The target is a *Streptomyces* protein containing a resolvase/invertase-type recombinase catalytic domain. The site considered here is made of helices, neighboring loops and a short stretch of strand.

Target sequence: MPTTPPLAFVYDRCATRSHAMLELRLAGCRAYAERQGWEVAGWWVDFGDAALGGERPELGALIGMLGRQVVVRRAFCLVHHWNRFAHDAEGRLTLQRRVAEAGGYSVTTFGESDGSDERAGYARVPTAQAGRQPLG

The starting design, a 91-residue minibinder: MSRVQRYLVENAEDLKEAIRRLGRMDENMGEYLKQAIKILAKGEVSREIVEDLKEILRFARSSGDKELTRVMKNLADFVEEVYEEIAEAAA

Folding the sequences together gives this model.
């Protein structure tokens, strides 16, 4: 009987000296996890040059801990929005894939999941609006 | 006064209303837009803030609030235009 709440592993990055937006994003992640009934497992933030590169040591640490926890409970990598992984679609998909390979799912506080972005970062399109293509 | 600062002054009523509408849906989203506007008011235009505004616009569209969507689209499009001018000039 699955009575244990899922875990939320919160990730962010911050390359700027001001942390005002970072703090709002982390608070948004906390509020989102609470609304979903998820338990926050912790907060991992890559700062400075680490936020800009592909190494992302804090994301790596998050993935390691998440991978150990998924054997006993559902686990999400929670970000405020997709640009916390990378600004470009390839970078986002690469980091989402690392989370998925460890057994977790990436989600945003906007209610999006990595499954909905499989079409190269293509926004989810309401199927009832204009057929299958929003056109752009 | 910069182009961005002029835009914020000229659209202040619409932007205040947008913050309020977002806050009624999700308090954190309202504060997020408000902080983004404060950053823009300092003259800071970056790829990150363009992406932030685009994500708020996606939220607005999914909410069905047409007035909020209009205001967010205008803001996001304008700030992206300014960002592209800055990026091109640095090339």
């Amino acid at each position: 009987m699955p009575t244990t709440p899922p875990l939320a592993f919160v990730y962010d990055r911050c390359a700027t000296r001001s942390h005002a937006m970072l703090e709002l994003r982390l608070a948004g992640c906390r509020a989102y996890a609470e609304r979903q009934g998820w338990e926050v497992a912790g907060w991992w933030v890559d700062f400075g040059d680490a936020a800009l590169g592909g190494e992302r040591p804090e994301l790596g640490a998050l993935i390691g801990m998440l991978g150990r926890q998924v054997v006993v409970r559902r686990a999400f990598c929670l970000v405020h929005h997709w640009n916390r992984f990378a600004h470009d679609a390839e970078g986002r998909l690469t980091l989402q894939r690392r989370v998925a390979e460890a057994g977790g799912y990436s989600v945003t506080t906007f209610g999006e999941s990595d499954g909905s972005d499989e079409r190269a970062g293509y926004a989810r399109v309401p199927t009832a609006q204009a057929g299958r293509q929003p056109l752009g | 006064m910069s182009r961005v600062q002029r835009y914020l002054v000229e659209n202040a009523e619409d932007l205040k209303e947008a913050i309020r509408r977002l806050g009624r849906m999700d308090e954190n989203m309202g504060e997020y837009l408000k902080q983004a506007i404060k950053i823009l008011a300092k003259g800071e235009v970056s790829r990150e803030i363009v992406e932030d505004l685009k994500e708020i616009l996606r939220f607005a569209r999914s909410s069905g609030d047409k007035e909020l969507t209009r205001v967010m689209k205008n803001l996001a499009d304008f700030v992206e235009e300014v960002y592209e001018e800055i990026a091109e000039a640095a090339a």

All structures and outcomes below are computed rather than measured, and real binding may differ. Each variant is built from, and compared with, the best design so far, called the reference.

The first variant carries S62R in binder helix 3. The starting design cannot be placed reliably on the target, so the contacts of S62 are unknown. With S62R, predicted association is favored, and the variant becomes the reference. R62 forms a salt bridge with target E112, suggesting that a long, positive side chain supplies an anchor that serine cannot.

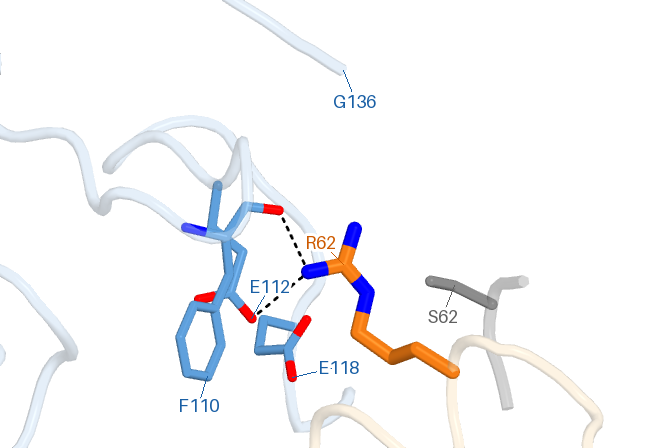
S62R with target F110 and E112, showing the old side chain in gray, the new one in orange and target residues in blue. Dashes in these pictures mark polar contacts in a single prediction; the text goes by what most predictions agree on, which may be fewer bonds.

Next, N28G is combined with D52E. In helix 2, N28 lies against target G28 and hydrogen-bonds to target H80 and the L24 backbone; in helix 3, D52 rests on target M21. Predicted affinity decreases sharply, and no dependable binding mode remains. Glycine removes the hydrogen-bonding amide and glutamate lengthens the acid, so either could be responsible.

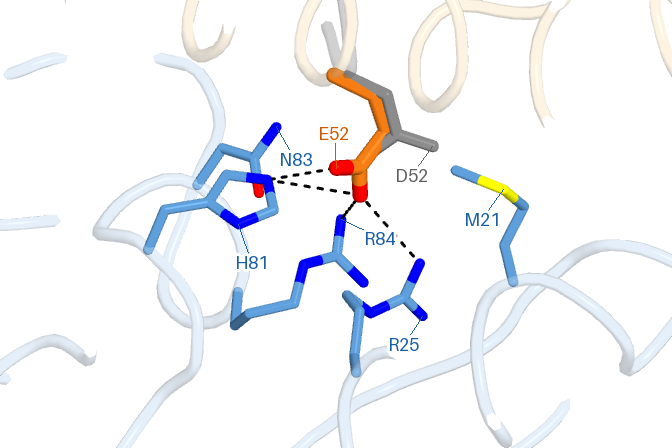
D52E with target M21, R25, H81, N83 and R84.

N28Q and D52Y alter the same hydrogen-bonding asparagine and the same neighbor of target M21. The pair is predicted to be strongly affinity-reducing, with the binder's placement uncertain. Both side chains grow, and one or both may no longer fit.

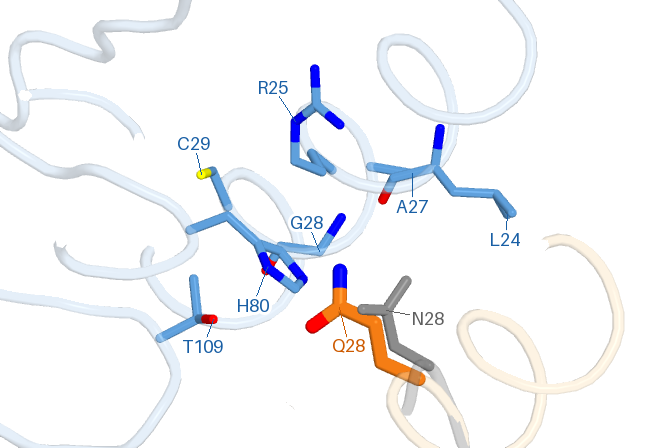
N28Q, overlaid on the reference pose, with target L24, G28 and H80.

R47N and E55R change helix 3, where R47 grazes target H87 and E55 lies against target H81. Modelled association is strongly disfavored relative to the reference. No reliable contacts emerge, so the effect of shortening one residue cannot be separated from that of reversing the other's charge.

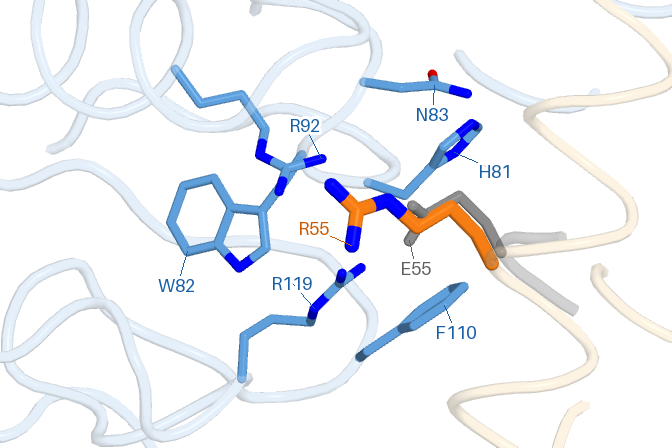
E55R, overlaid on the reference pose, with target H81, N83, R92 and F110.

N28F replaces the amide bonded to target L24 and H80, while R47E reverses the charge beside target H87. Expected affinity decreases, and the binding mode is unresolved. Phenylalanine cannot make the amide's hydrogen bonds, although R47E may also contribute.

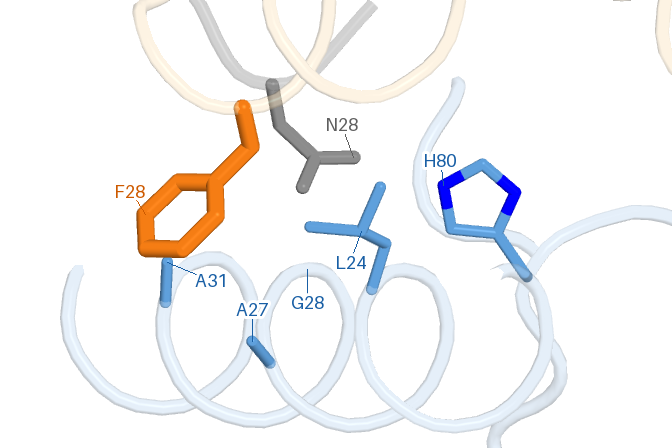
N28F with target L24, A27, G28 and H80.

R47P alone replaces the arginine that brushes target H87. It is predicted to be affinity-reducing, and the binder has no well-defined position. Since the original contact is slight, the likelier cause is proline's constraint on the backbone of helix 3.

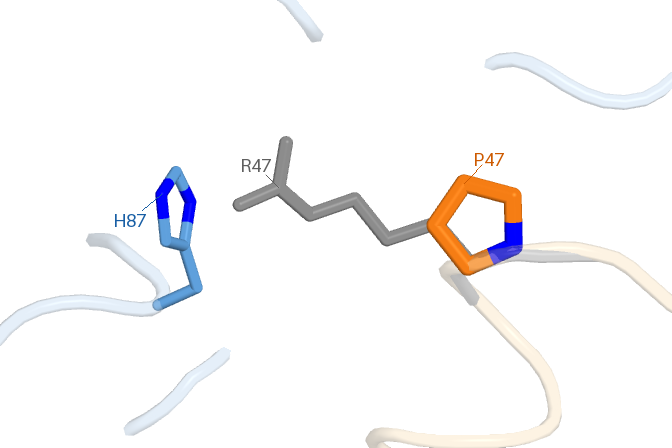
R47P, overlaid on the reference pose, with target H87.

E31L changes a helix 2 glutamate in marginal contact with target L24. Predicted association is favored over the reference, and E31L is carried forward with S62R. L31 also only skims L24, so contacts do not explain the gain. A nonpolar residue may simply suit the surroundings of that leucine better than a charge does.

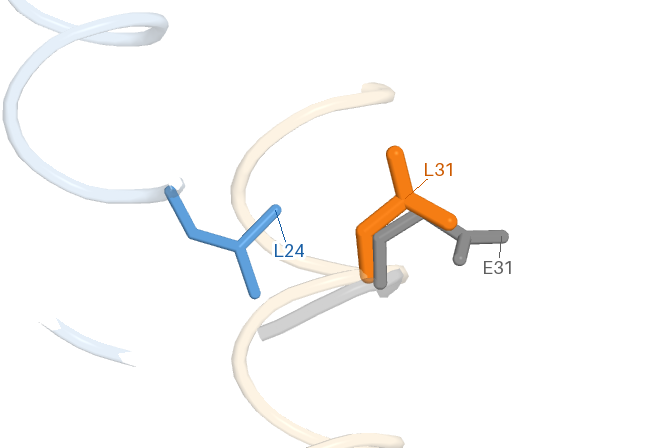
E31L with target L24.

R47Q and E48S come together. In the current reference, R47 rests on target H87 and E48 forms a salt bridge with target R84. Computed affinity decreases. Q47 keeps its contact, whereas S48 only grazes target N83, R84 and H87. The lost salt bridge is a plausible cause, though neither substitution is tested alone.

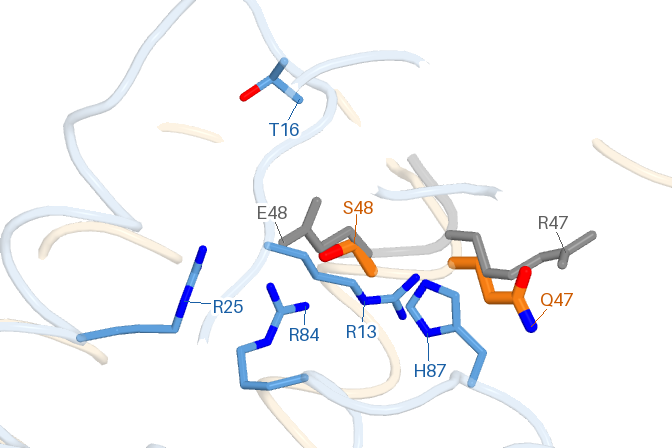
R47Q and E48S with target R25, R84 and H87.

I39W enlarges a helix 2 residue that sits against target M21. The substitution is predicted to be strongly affinity-reducing. W39 contacts target S18 as well as M21, but binder Q35 loses its contact with target A20. The bulky ring probably disturbs the neighboring fit.

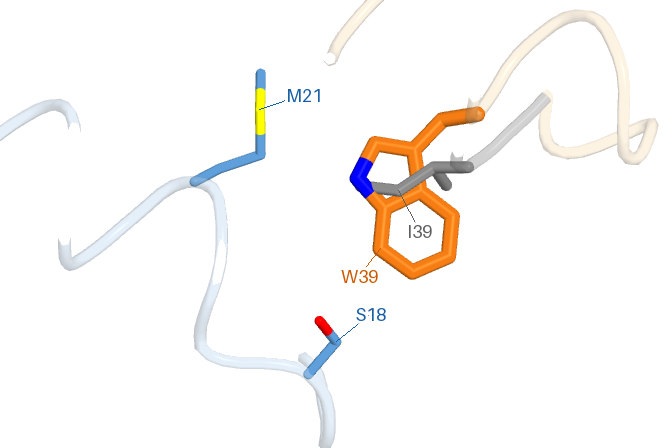
I39W with target S18 and M21.

Q35E changes the glutamine nestled among target A20, M21 and L24. Modelled association is disfavored relative to the reference. E35 touches the same residues with nearly the same shape, which points to the cost of placing a charge against a nonpolar patch.

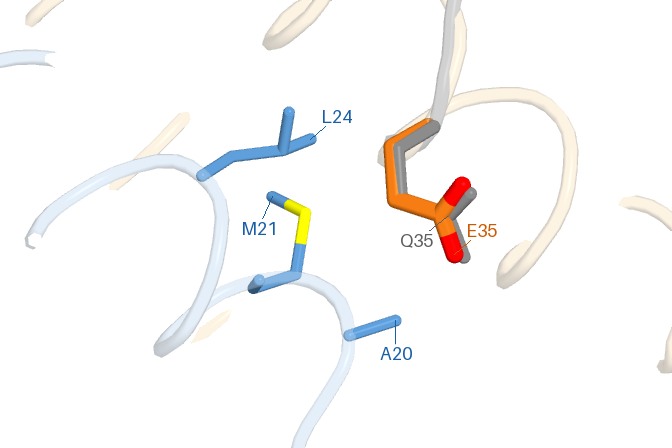
Q35E with target A20, M21 and L24.

N28H puts a ring in place of the amide that bonds to target H80 and the L24 backbone. Predicted affinity decreases. The binder shifts, and H28 still bonds to H80 and touches target L24 and G28, but the backbone hydrogen bond is gone. That bond may depend on the particular reach and geometry of asparagine.

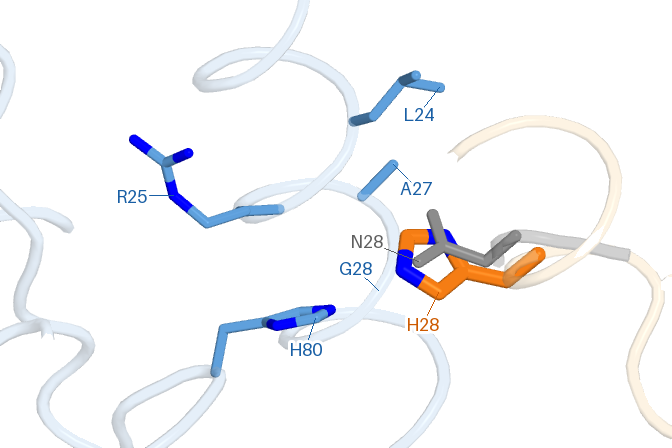
N28H with target L24, G28 and H80.

E55S shortens a residue that contacts target H81 and F110 and lies near the like charge of target E112. It is predicted to be about affinity-neutral and is not retained. S55 keeps the H81 and F110 contacts, while others are traded: for example, binder E51 gains a salt bridge to target R84, and binder N28 loses its bond to target H80. Such exchanges may offset any relief of repulsion.

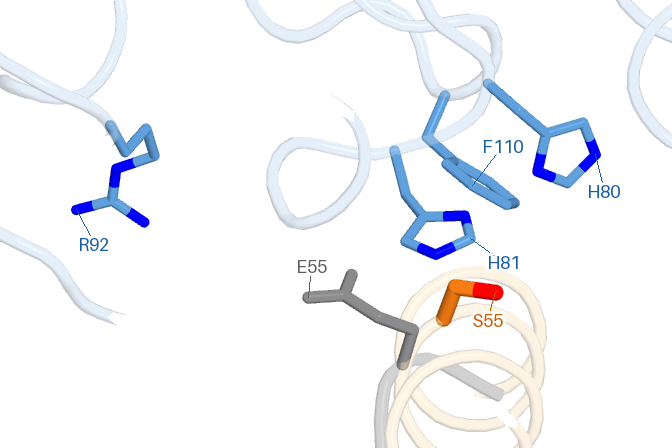
E55S with target H80, H81, R92 and F110.

R47K exchanges the arginine lying on target H87 for another positive residue. Expected association is on par with the reference, which stays unchanged. K47 scarcely reaches H87, suggesting that close contact here contributes little.

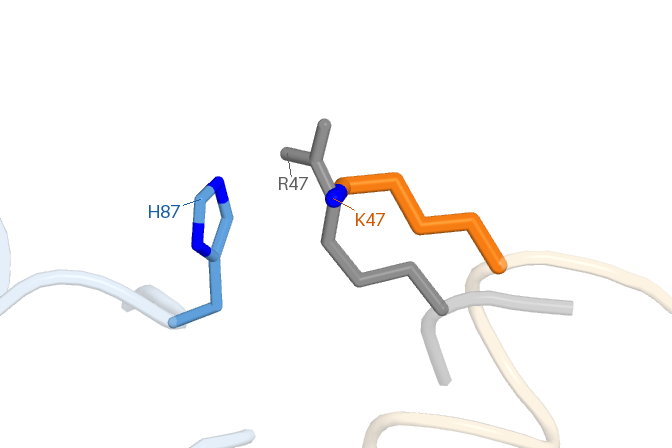
R47K with target H87.

I39V trims a methyl group from the side chain that meets target M21. Predicted affinity falls sharply. V39 makes only glancing contact with the methionine. Taken with I39W, this suggests a narrow size preference, with valine too short and tryptophan too large.

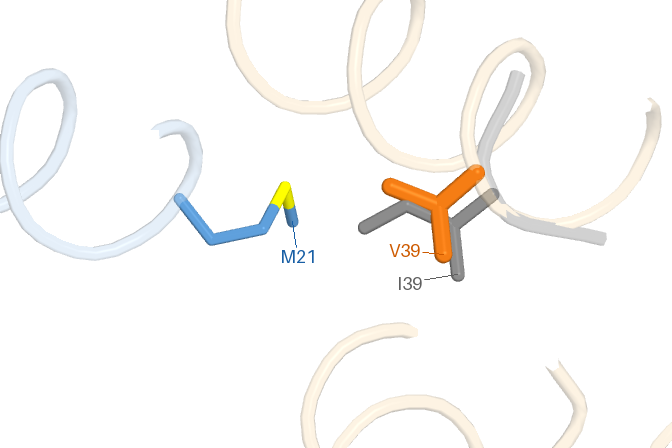
I39V with target M21.

N28Q lengthens the amide bonded to target L24 and H80, and E48L replaces the acid paired with target R84. Together they are predicted to be strongly affinity-reducing, leaving no trustworthy model of the complex. Misplaced hydrogen bonds, a missing salt bridge or both could account for this.

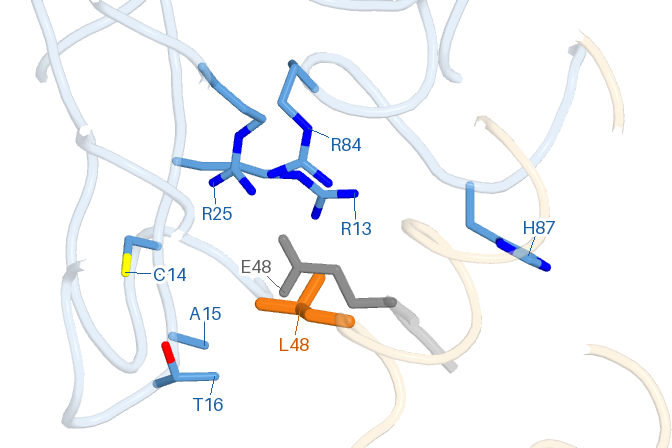
E48L with target R13, T16, R25 and R84.

F59Y adds a hydroxyl to the helix 3 ring that leans on target F110. Modelled association is on par with the reference, and the substitution is not kept. Y59 preserves the contact, so either aromatic ring appears to serve. A new salt bridge between binder D26 and target R35 brings no evident benefit.

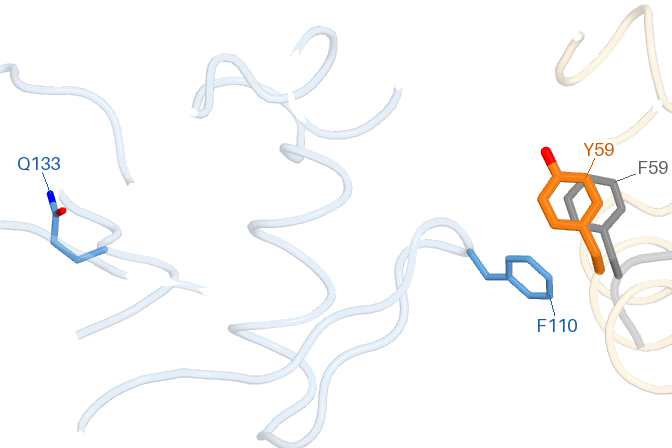
F59Y with target F110 and Q133.

Q35I puts a branched, nonpolar residue in place of the glutamine touching target A20, M21 and L24. Expected affinity drops steeply, and the binder's position becomes uncertain. Hydrophobicity alone seems insufficient for this patch, which may need glutamine's longer, more flexible shape.

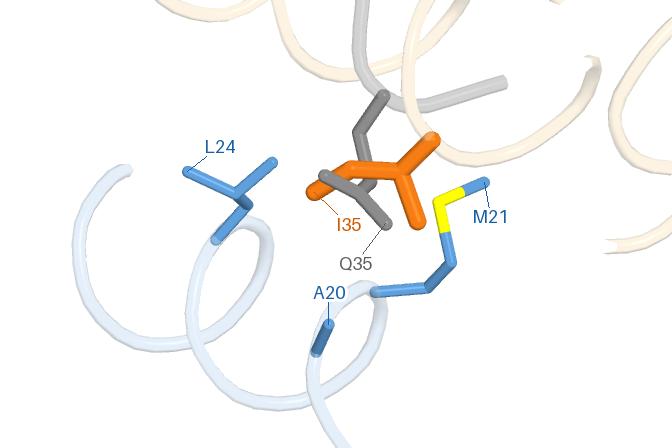
Q35I with target A20, M21 and L24.

K54E and E55T change adjacent residues in helix 3. K54 has no consistent target contact, while E55 touches target H81 and F110 near E112. The pair is predicted to be strongly affinity-enhancing, and both are carried forward. E54 lies against H81 and forms a salt bridge with target R92, T55 retains the H81 and F110 contacts, and both hydrogen-bond to target N83.

The binder also shifts, bringing its Y32 against target H80, its A36 against target M21 and its E48 into a hydrogen bond with target T16. Binder N28 parts from target G28 and H80, and binder M29 from target F110. Better charge matching and the new hydrogen bonds probably explain the gain, but neither substitution can be credited alone.

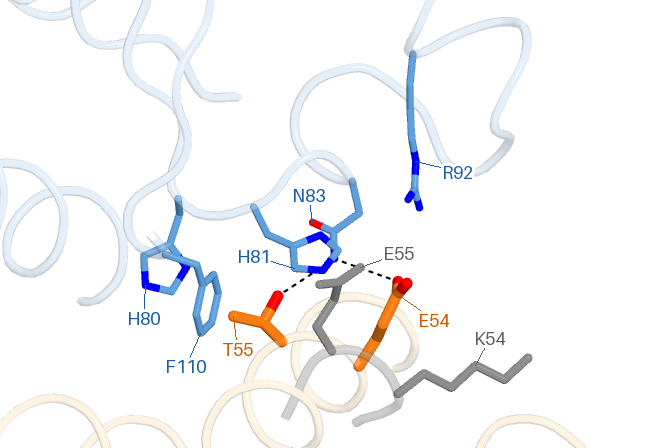
K54E and E55T with target H80, H81, N83, R92 and F110.

The best design overall combines S62R, E31L, K54E and E55T. It has a confidently modelled interface and is predicted to bind far better than the start.

Its sequence: MSRVQRYLVENAEDLKEAIRRLGRMDENMGLYLKQAIKILAKGEVSREIVEDLETILRFARRSGDKELTRVMKNLADFVEEVYEEIAEAAA

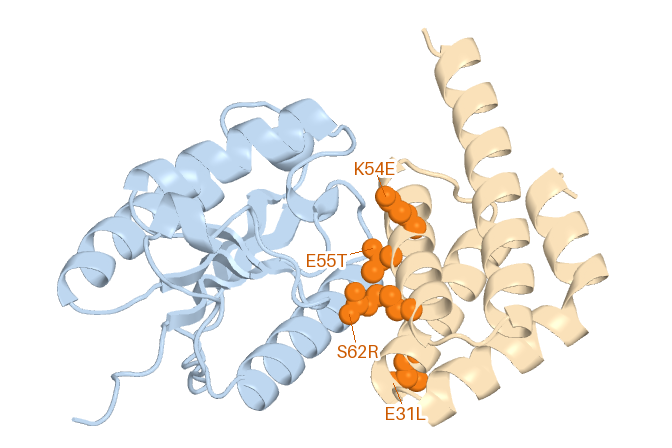
The final complex, with the target in pale blue, the binder in pale orange and side chains that differ from the start as orange spheres.

Against this target, the predictions favor a binder whose helix 2 fits closely around target A20, M21 and L24. That means asparagine at binder position 28 to bond to the L24 backbone, neutral glutamine at 35 and isoleucine at 39. Binder Y32 and A36 complete the packing, and leucine is preferred to glutamate at the peripheral position 31.

On helix 3, they favor acids facing the target's arginines: binder E48 and D52 with R25, E51 with R13 and R84, and E54 with R92, alongside a small, polar T55 that bonds to target N83. Farther along, an aromatic residue at binder position 59 and arginines at 58 and 62 gather around target F110, with R58 now pairing with target E112 and R62 bonding to the F110 backbone. The predictions argue against replacing binder N28, resizing I39, putting an acid or isoleucine at 35 or proline at 47, and, less certainly, removing the acid at 48.